# Recognizing a charged surface on a TrmB domain

A surface rich in charged and polar side chains is hard to bind, because water already satisfies those groups and a partner must compensate for the water it displaces. This site, on a TrmB N-terminal domain-containing transcription regulator from the TACK group, is such a surface: glutamates, lysines and glutamines surround a few nonpolar residues.

Target sequence: MFNNIWRRSKLSLERVIKALERLGLTRIEAEVYVFTAKNGSQTILELCETLNYSKRQVNATLKTLIEEALITKKGNNYHAIPFEKALELLIEREKQEAQFVQERKEELLANWSKEK

Starting minibinder, 83 residues: SPEPITEAEREMLEELRAKLEELKRAADEDPDRAPDLYAEALLAFRKGMRATTNPRVKEQIRNLKAEARRANRRVQEKLSAEQ

Modelled complex:
Amino acid sequence: MFNNIWRRSKLSLERVIKALERLGLTRIEAEVYVFTAKNGSQTILELCETLNYSKRQVNATLKTLIEEALITKKGNNYHAIPFEKALELLIEREKQEAQFVQERKEELLANWSKEK
Amino acid sequence: SPEPITEAEREMLEELRAKLEELKRAADEDPDRAPDLYAEALLAFRKGMRATTNPRVKEQIRNLKAEARRANRRVQEKLSAEQ
């Protein structure tokens, strides 16, 4: 019997992928980051073929990951930052977002009480 | 009326500015080093945004982040042109 290397790796990394989703990444964003961080630099074609996503989905995902500092493009290759640093960035993002809402709690409650 | 910027907040802003300037220098002189500096700057900006309630300080950090994003776009263009 022949096992798909990515299928086996994804099963073993599912907890990591789920954790990244809880930190606000989409499923495709988490998979693209994790695959690239684990396996080294990737091209768009390699990502599409291995992860079974369209070129449009992968391109949009990579743009987001680059803006979030999780991936860097060099030539036709995409490189992931180390996982420890990615976790720090995403955890701080979630803390910042939660604090932003907390600071505006009274305003939000007042607005909810008003009709439009 | 906005509250005054504290000494601690001023020191923090100086540290964040220094990270941005290091990134901008690397973007021009050593683009291969710049992606790591961008990630470090973004992390520091997020921590700084949480360390203050002062809207003037928050706005200055947002301006630093905007500058860092522009520097990162320039870096990505340079690195994308390499083969």

Nothing here is measured; all structures and binding effects are computed predictions. Each mutant is built on the best design so far, called the reference, and compared with it.

## Helix 2 and the patch around target L89

The first mutant carries L42N and L43R. In binder helix 2, L42 rests on target E68 and L89, and L43 on target E88, L89 and E92. With these edits in place, predicted binding is far weaker than for the reference. No reliable placement emerges, plausibly because polar groups now face a leucine that had nonpolar partners.

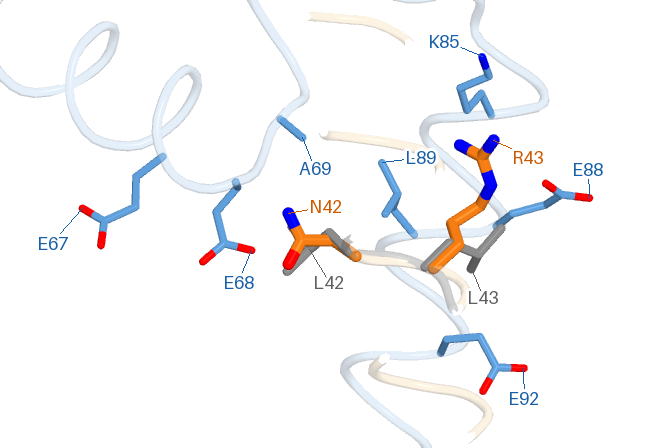
L42N and L43R on the earlier pose near target E68, L89 and E92, with old side chains gray, new ones orange and target residues blue. Dashes in these pictures mark polar contacts in a single prediction; the description keeps to bonds found in a majority of the models.

The next combines D32A, P35L, L42F and E82D. Binder D32 and E82 form salt bridges with target K74, P35 lies against target T72, and L42 meets target E68 and L89. Assuming the binder acquires these edits, the complex is expected to be far less stable. The pose is uncertain, so lost charge pairing and crowding by phenylalanine are only possible causes.

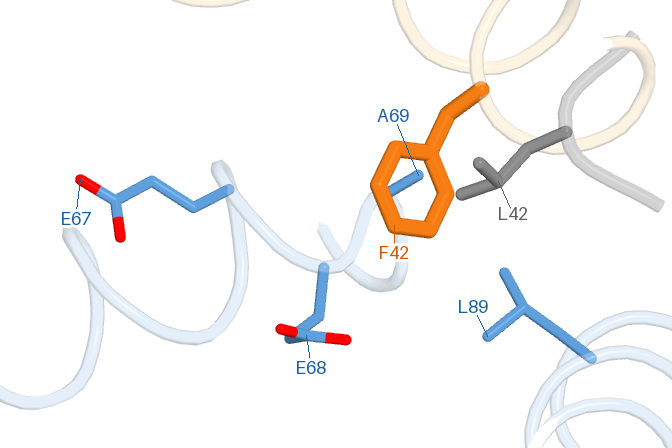
L42F beside target E67, E68, A69 and L89.

L42Y, K47Y, M49S and R50Q also change helix 2. Besides the contacts of L42, binder K47 touches target E92, and M49 target Q96. Binder R50 pairs with target E92 and lies along K95, Q96 and Q99. Following these edits, the target is predicted to be bound far worse than by the reference. Without a dependable pose, no single edit can be blamed.

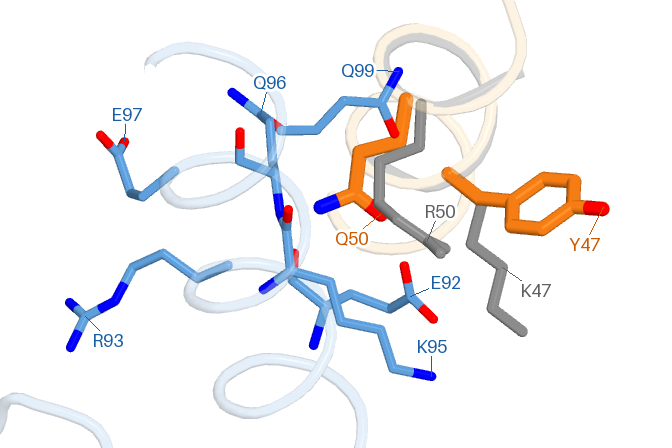
R50Q and K47Y on the earlier pose, near target E92, K95, Q96 and Q99.

## The flanks at target Q99, E67 and K85

Another mutant carries M49S, R50Y, R69Q and E82N. Binder M49 touches target Q96, and R50 pairs with target E92 while sitting near the like charge of K95. Binder R69, in helix 3, and E82, in the tail, form salt bridges with target E67 and K74, respectively. With these edits in place, computed binding is far stronger, and this mutant becomes the reference.

Binder S49 hydrogen-bonds to target Q96, and Q69 to target E67, while N82 only grazes target G75. Binder Y50 lies on target K95 and Q99, keeping the backbone hydrogen bond to Q99, which also gains a hydrogen bond from binder K58. Tyrosine may cover these long side chains without repelling the lysine, though the credit belongs to the whole set.

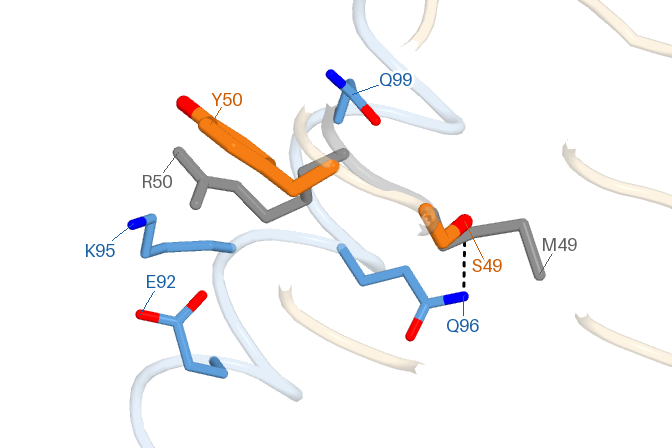
R50Y and M49S with target E92, K95, Q96 and Q99.

D32L, E40R, L42I and L43D follow. Binder D32 now only brushes target K74, E40 pairs with target K85, and both leucines cover target L89. Assuming the binder acquires these edits, the modelled complex is far less stable. Its geometry is unresolved, but an arginine facing target K85 and an aspartate between target E88 and E92 would both invite repulsion.

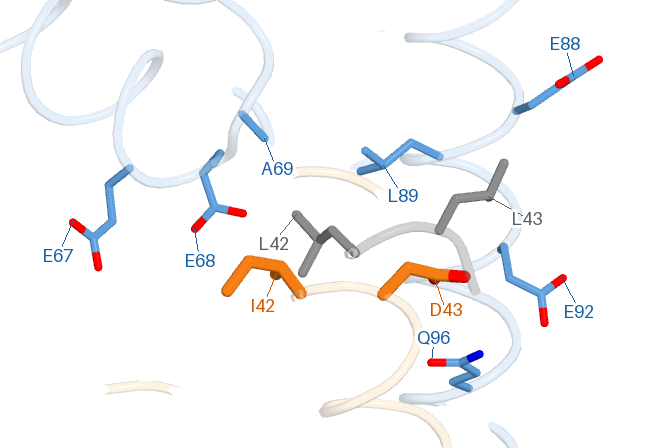
L43D and L42I near target E68, E88, L89 and E92.

The next mutant has E40Q, Y50R and A71V. Binder E40 pairs with target K85, Y50 rests on target K95 and Q99, and A71 in helix 3 makes no lasting contact. Following these edits, the target is expected to be bound far worse. No convincing pose is found. Losing the salt bridge and the ring may matter, as may the fit of valine, which suits helices less than alanine does.

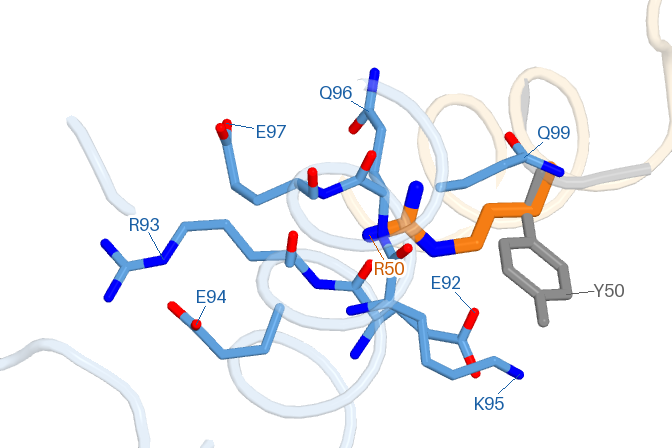
Y50R on the earlier pose, near target E92, K95, Q96 and Q99.

Y50R, Q69R and N82E restore starting residues while leaving binder S49. Binder Y50 lies on target K95 and Q99, Q69 hydrogen-bonds to target E67, and N82 grazes target G75. With these edits in place, predicted binding is weaker than for the reference.

Binder R50 regains its salt bridge to target E92 but again approaches K95, and binder K58 loses its hydrogen bond to target Q99. Binder R69 and E82 recover neither of their original salt bridges. Serine at 49 therefore seems insufficient to explain the earlier gain.

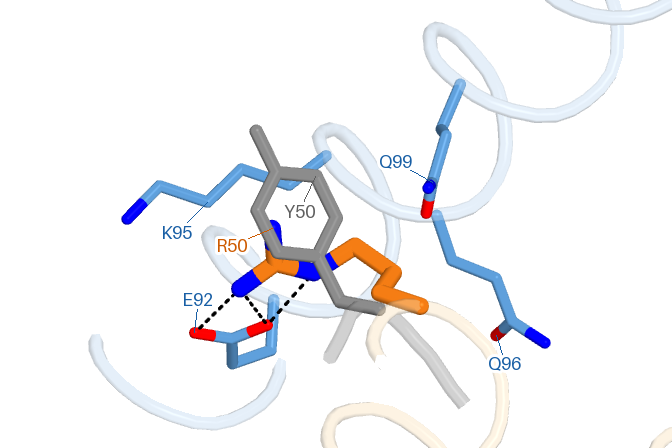
Y50R with target E92, K95, Q96 and Q99.

Y50R, Q69K, A71V and N82Q alter the same binder contacts with target K95, Q99, E67 and G75, plus the non-contacting A71. Assuming the binder acquires them, the complex is computed to be far less stable, with no trustworthy pose. Both mutants containing A71V fare worse than the preceding one with Y50R, which casts suspicion on valine without isolating it.

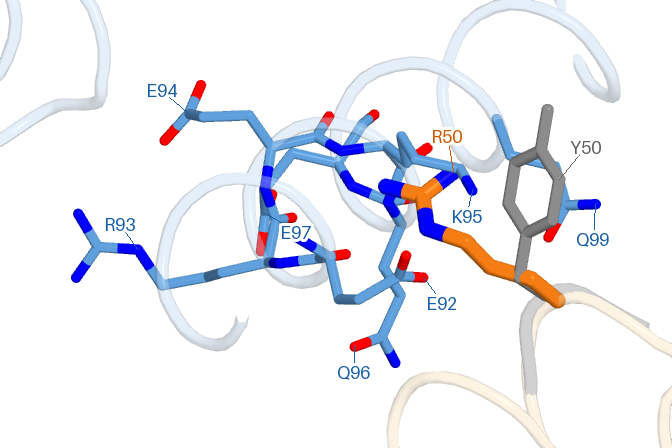
Y50R on the earlier pose, beside target E92, K95, Q96 and Q99.

## The face along target E88, E92 and Q96

K47E and S49D introduce acids into helix 2. Binder K47 forms a salt bridge with target E88 and touches E92, while S49 hydrogen-bonds to target Q96. Following these edits, the target is predicted to be bound far worse.

The binder shifts, leaving its E47 barely in reach of target Q96 and its D49 without a steady partner. Binder D36 replaces E40 at target K85, and P35 leaves target T72. Repulsion from the target's glutamates probably drives the move.

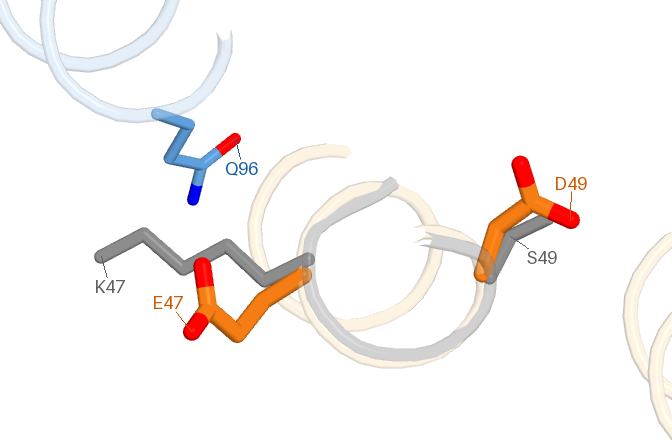
K47E and S49D near target Q96, with the old binder laid onto the new pose.

The next mutant carries A39W and R46H. Binder A39 scarcely reaches target A69 and L89. Binder R46 pairs with target E68, hydrogen-bonds to the L89 backbone and lies against E92 and R93. With these edits in place, modelled binding is stronger, and both are carried forward.

Binder W39 spreads over target A69, K85, E88 and L89 and hydrogen-bonds to the K85 backbone. Binder H46 rests on target L89, E92, R93 and Q96, and Y50 now reaches Q96 too. The rings probably bury enough surface to outweigh the lost salt bridges of binder R46 and E40.

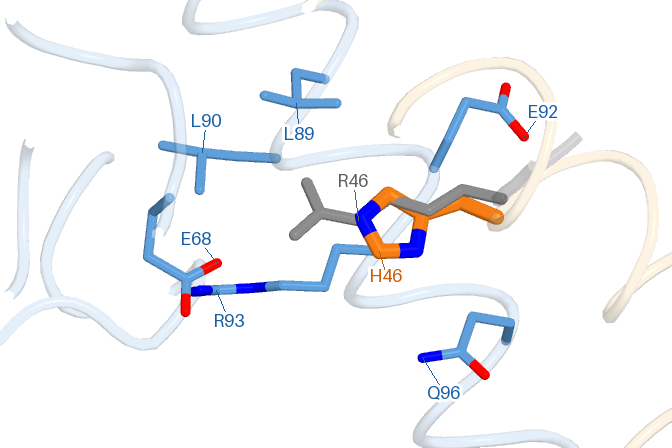
R46H among target E68, L89, E92, R93 and Q96.

## The edge at target E67 and the central helix contacts

Y38F, Q76T and Q83D come next. Binder Y38 lies on target E67 and A69 and hydrogen-bonds to the E67 backbone. Binder Q76 touches target I66 and hydrogen-bonds to the K73 backbone, and Q83 touches target G75. Assuming the binder acquires these edits, the complex is expected to be more stable, making this the new reference.

Binder F38 keeps the packing without the hydroxyl, T76 rests on target K73, and D83 has no steady contact. Elsewhere, binder K65 pairs with target E68, T53 meets target E103 and S49 packs against target Q96. Since the edits themselves remove hydrogen bonds, the gain may come from a subtle reseating.

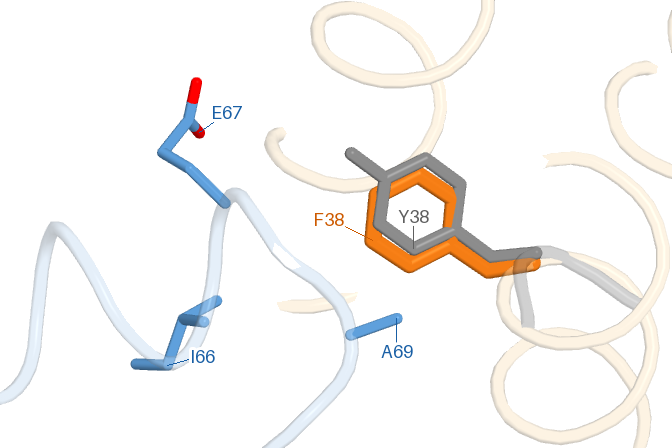
Y38F beside target I66, E67 and A69.

W39A, H46R and Y50R return starting residues to helix 2. Binder W39 covers target K85, E88 and L89; H46 covers target L89, E92 and R93; and Y50 covers target K95, Q96 and Q99. Following these edits, the target is computed to be bound far worse.

The pose shifts, and binder A39 touches only target L89. Both arginines pair with target E97, with R46 close to the like charge of target R93. The new salt bridges apparently cannot replace the rings.

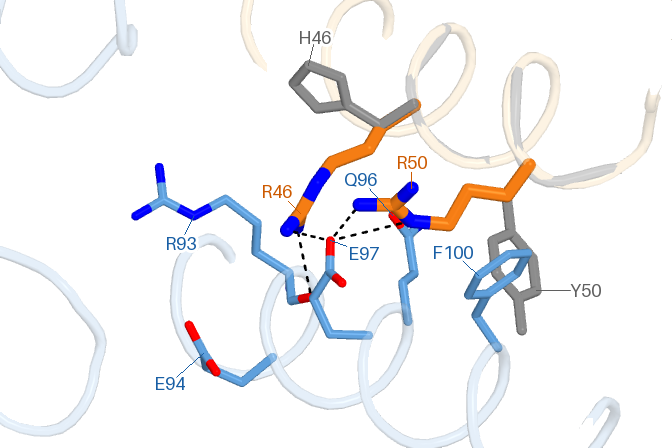
H46R and Y50R near target R93, E97 and F100, with the old binder laid onto the new pose.

Another mutant combines F38E, K47R and S80N. Binder F38 lies on target E67 and A69, K47 touches target E92, and S80 skims target K73, K74 and G75. With these edits in place, predicted binding is far weaker. No pose is well defined, but replacing a ring with an acid next to target E67 is the likeliest cause.

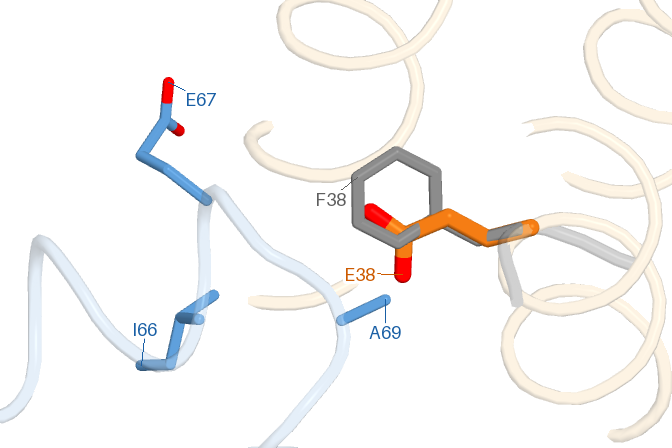
F38E on the earlier pose, beside target I66, E67 and A69.

L42V, L43F, Y50M and K58N follow. Binder L42 touches target E68, L43 covers target E88, L89 and E92, and Y50 covers target K95, Q96 and Q99. In helix 3, binder K58 hydrogen-bonds to target Q99, rests on F100 and pairs with E103. Assuming the binder acquires these edits, the modelled complex is far less stable.

Binder F43 and M50 keep their predecessors' partners, V42 moves to target A69 and L89, and N58 loses steady contact. Binder W39, H46 and S49 each lose a contact too. The missing lysine and disturbed central packing may both contribute.

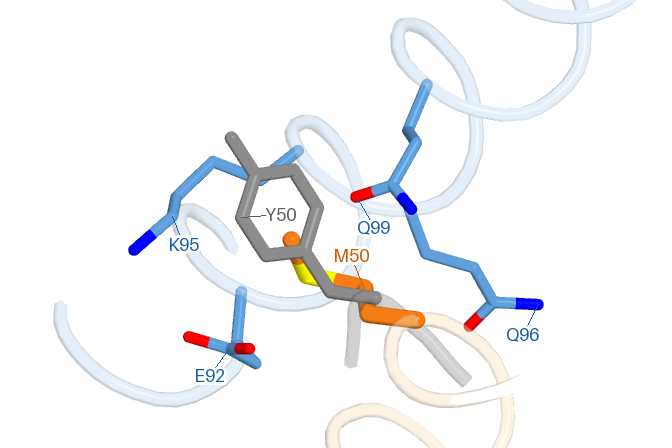
Y50M with target E92, K95, Q96 and Q99.

H46E and R73D replace binder H46, which rests on target L89, E92 and R93, and binder R73, which pairs with target E67. Following these edits, the target is expected to be bound far worse.

Binder E46 still touches target E92 and R93 but leaves L89, D73 has no stable partner, and binder K65 loses target E68. Salt bridges appear elsewhere, yet acids seem poorly suited to positions facing target glutamates.

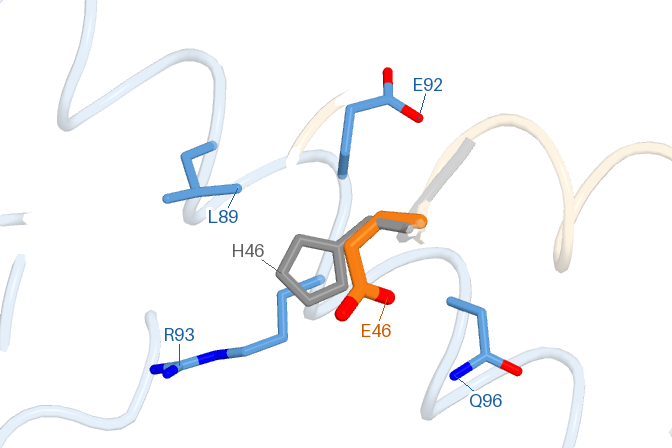
H46E among target L89, E92, R93 and Q96.

## The strands and the neighborhood of target E68

The next mutant has P35E, L42M, S49T and L79Y. Binder P35 touches target T72, L42 touches target E68, and S49 hydrogen-bonds to target Q96. Binder L79 rests on target K74 and shares a backbone hydrogen bond with G75. With these edits in place, computed binding is weaker than for the reference.

Binder E35 adds a salt bridge to target K74, but M42 moves to target A69, T49 loses the hydrogen bond and Y79 disengages. Binder K65 and Q69 lose their bonds to target E68, and binder N72 its bond to the target I66 backbone, suggesting a loosened helix 3.

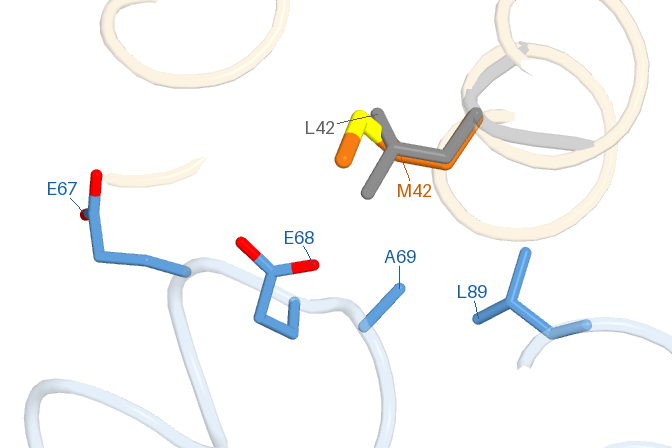
L42M near target E67, E68, A69 and L89.

D32Y, L42V and L43Y replace binder D32, now without steady contact, L42 at target E68, and L43 at target E88, L89 and E92. Assuming the binder acquires these edits, the complex is predicted to be far less stable.

Binder Y32 finds no partner and V42 hardly reaches target A69. Binder Y43 turns toward target I81, K85 and L89, hydrogen-bonding to the K85 backbone. It may compete with binder W39, which loses target E88, and binder Q69 and N72 again lose their hydrogen bonds.

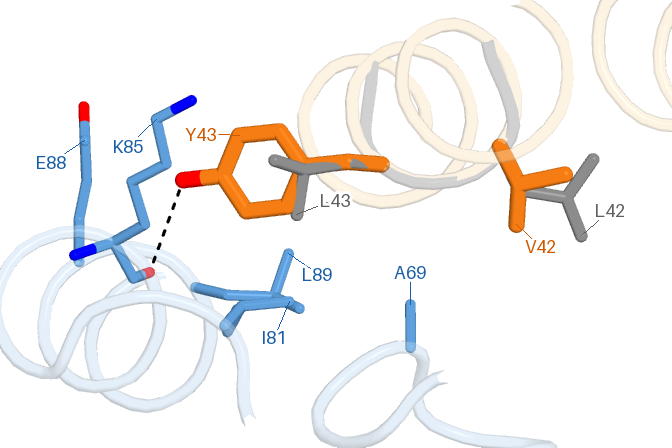
L43Y and L42V near target A69, I81, K85, E88 and L89, with the old binder laid onto the new pose.

## What the target wants from a binder

The best design carries Y38F, A39W, R46H, M49S, R50Y, R69Q, Q76T, E82N and Q83D. Its interface is confidently modelled, and its predicted binding is far stronger than that of the starting design.

Final sequence: SPEPITEAEREMLEELRAKLEELKRAADEDPDRAPDLFWEALLAFHKGSYATTNPRVKEQIRNLKAEAQRANRRVTEKLSAND

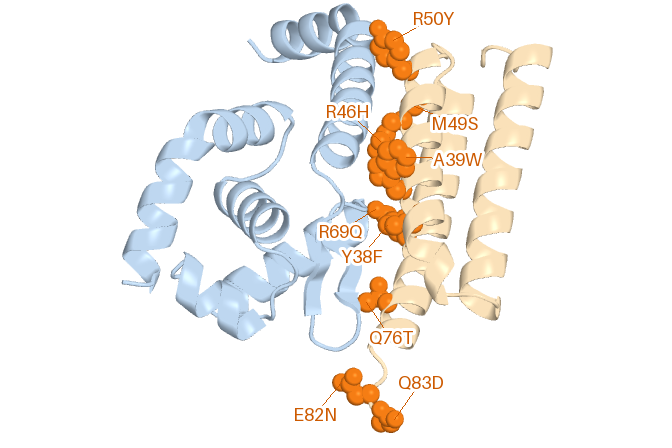
The final complex, with the target pale blue, the binder pale orange and side chains that differ from the start as orange spheres.

The predictions favor rings along binder helix 2: F38 against target E67 and A69, W39 over target K85, E88 and L89, H46 between target L89 and R93, and Y50 along target K95, Q96 and Q99. They favor leucine at binder 42 and 43, where every replacement belongs to a poorer mutant, and a small hydrogen-bonding residue at 49.

Around this core, the favored binder has basic residues facing target acids: K47 by E92, K58 at E103, K65 at E68 and R73 at E67. Binder Q69 and N72 supply neutral hydrogen bonds, while P35, T76 and L79 rest on the target's strands.

The predictions argue against acids at binder 38, 43, 46, 47 and 73, and against arginine at 50, near target K95. Because edits always come in groups, these preferences remain inferences. Together they suggest covering the nonpolar parts of this polar surface, even at the cost of some salt bridges.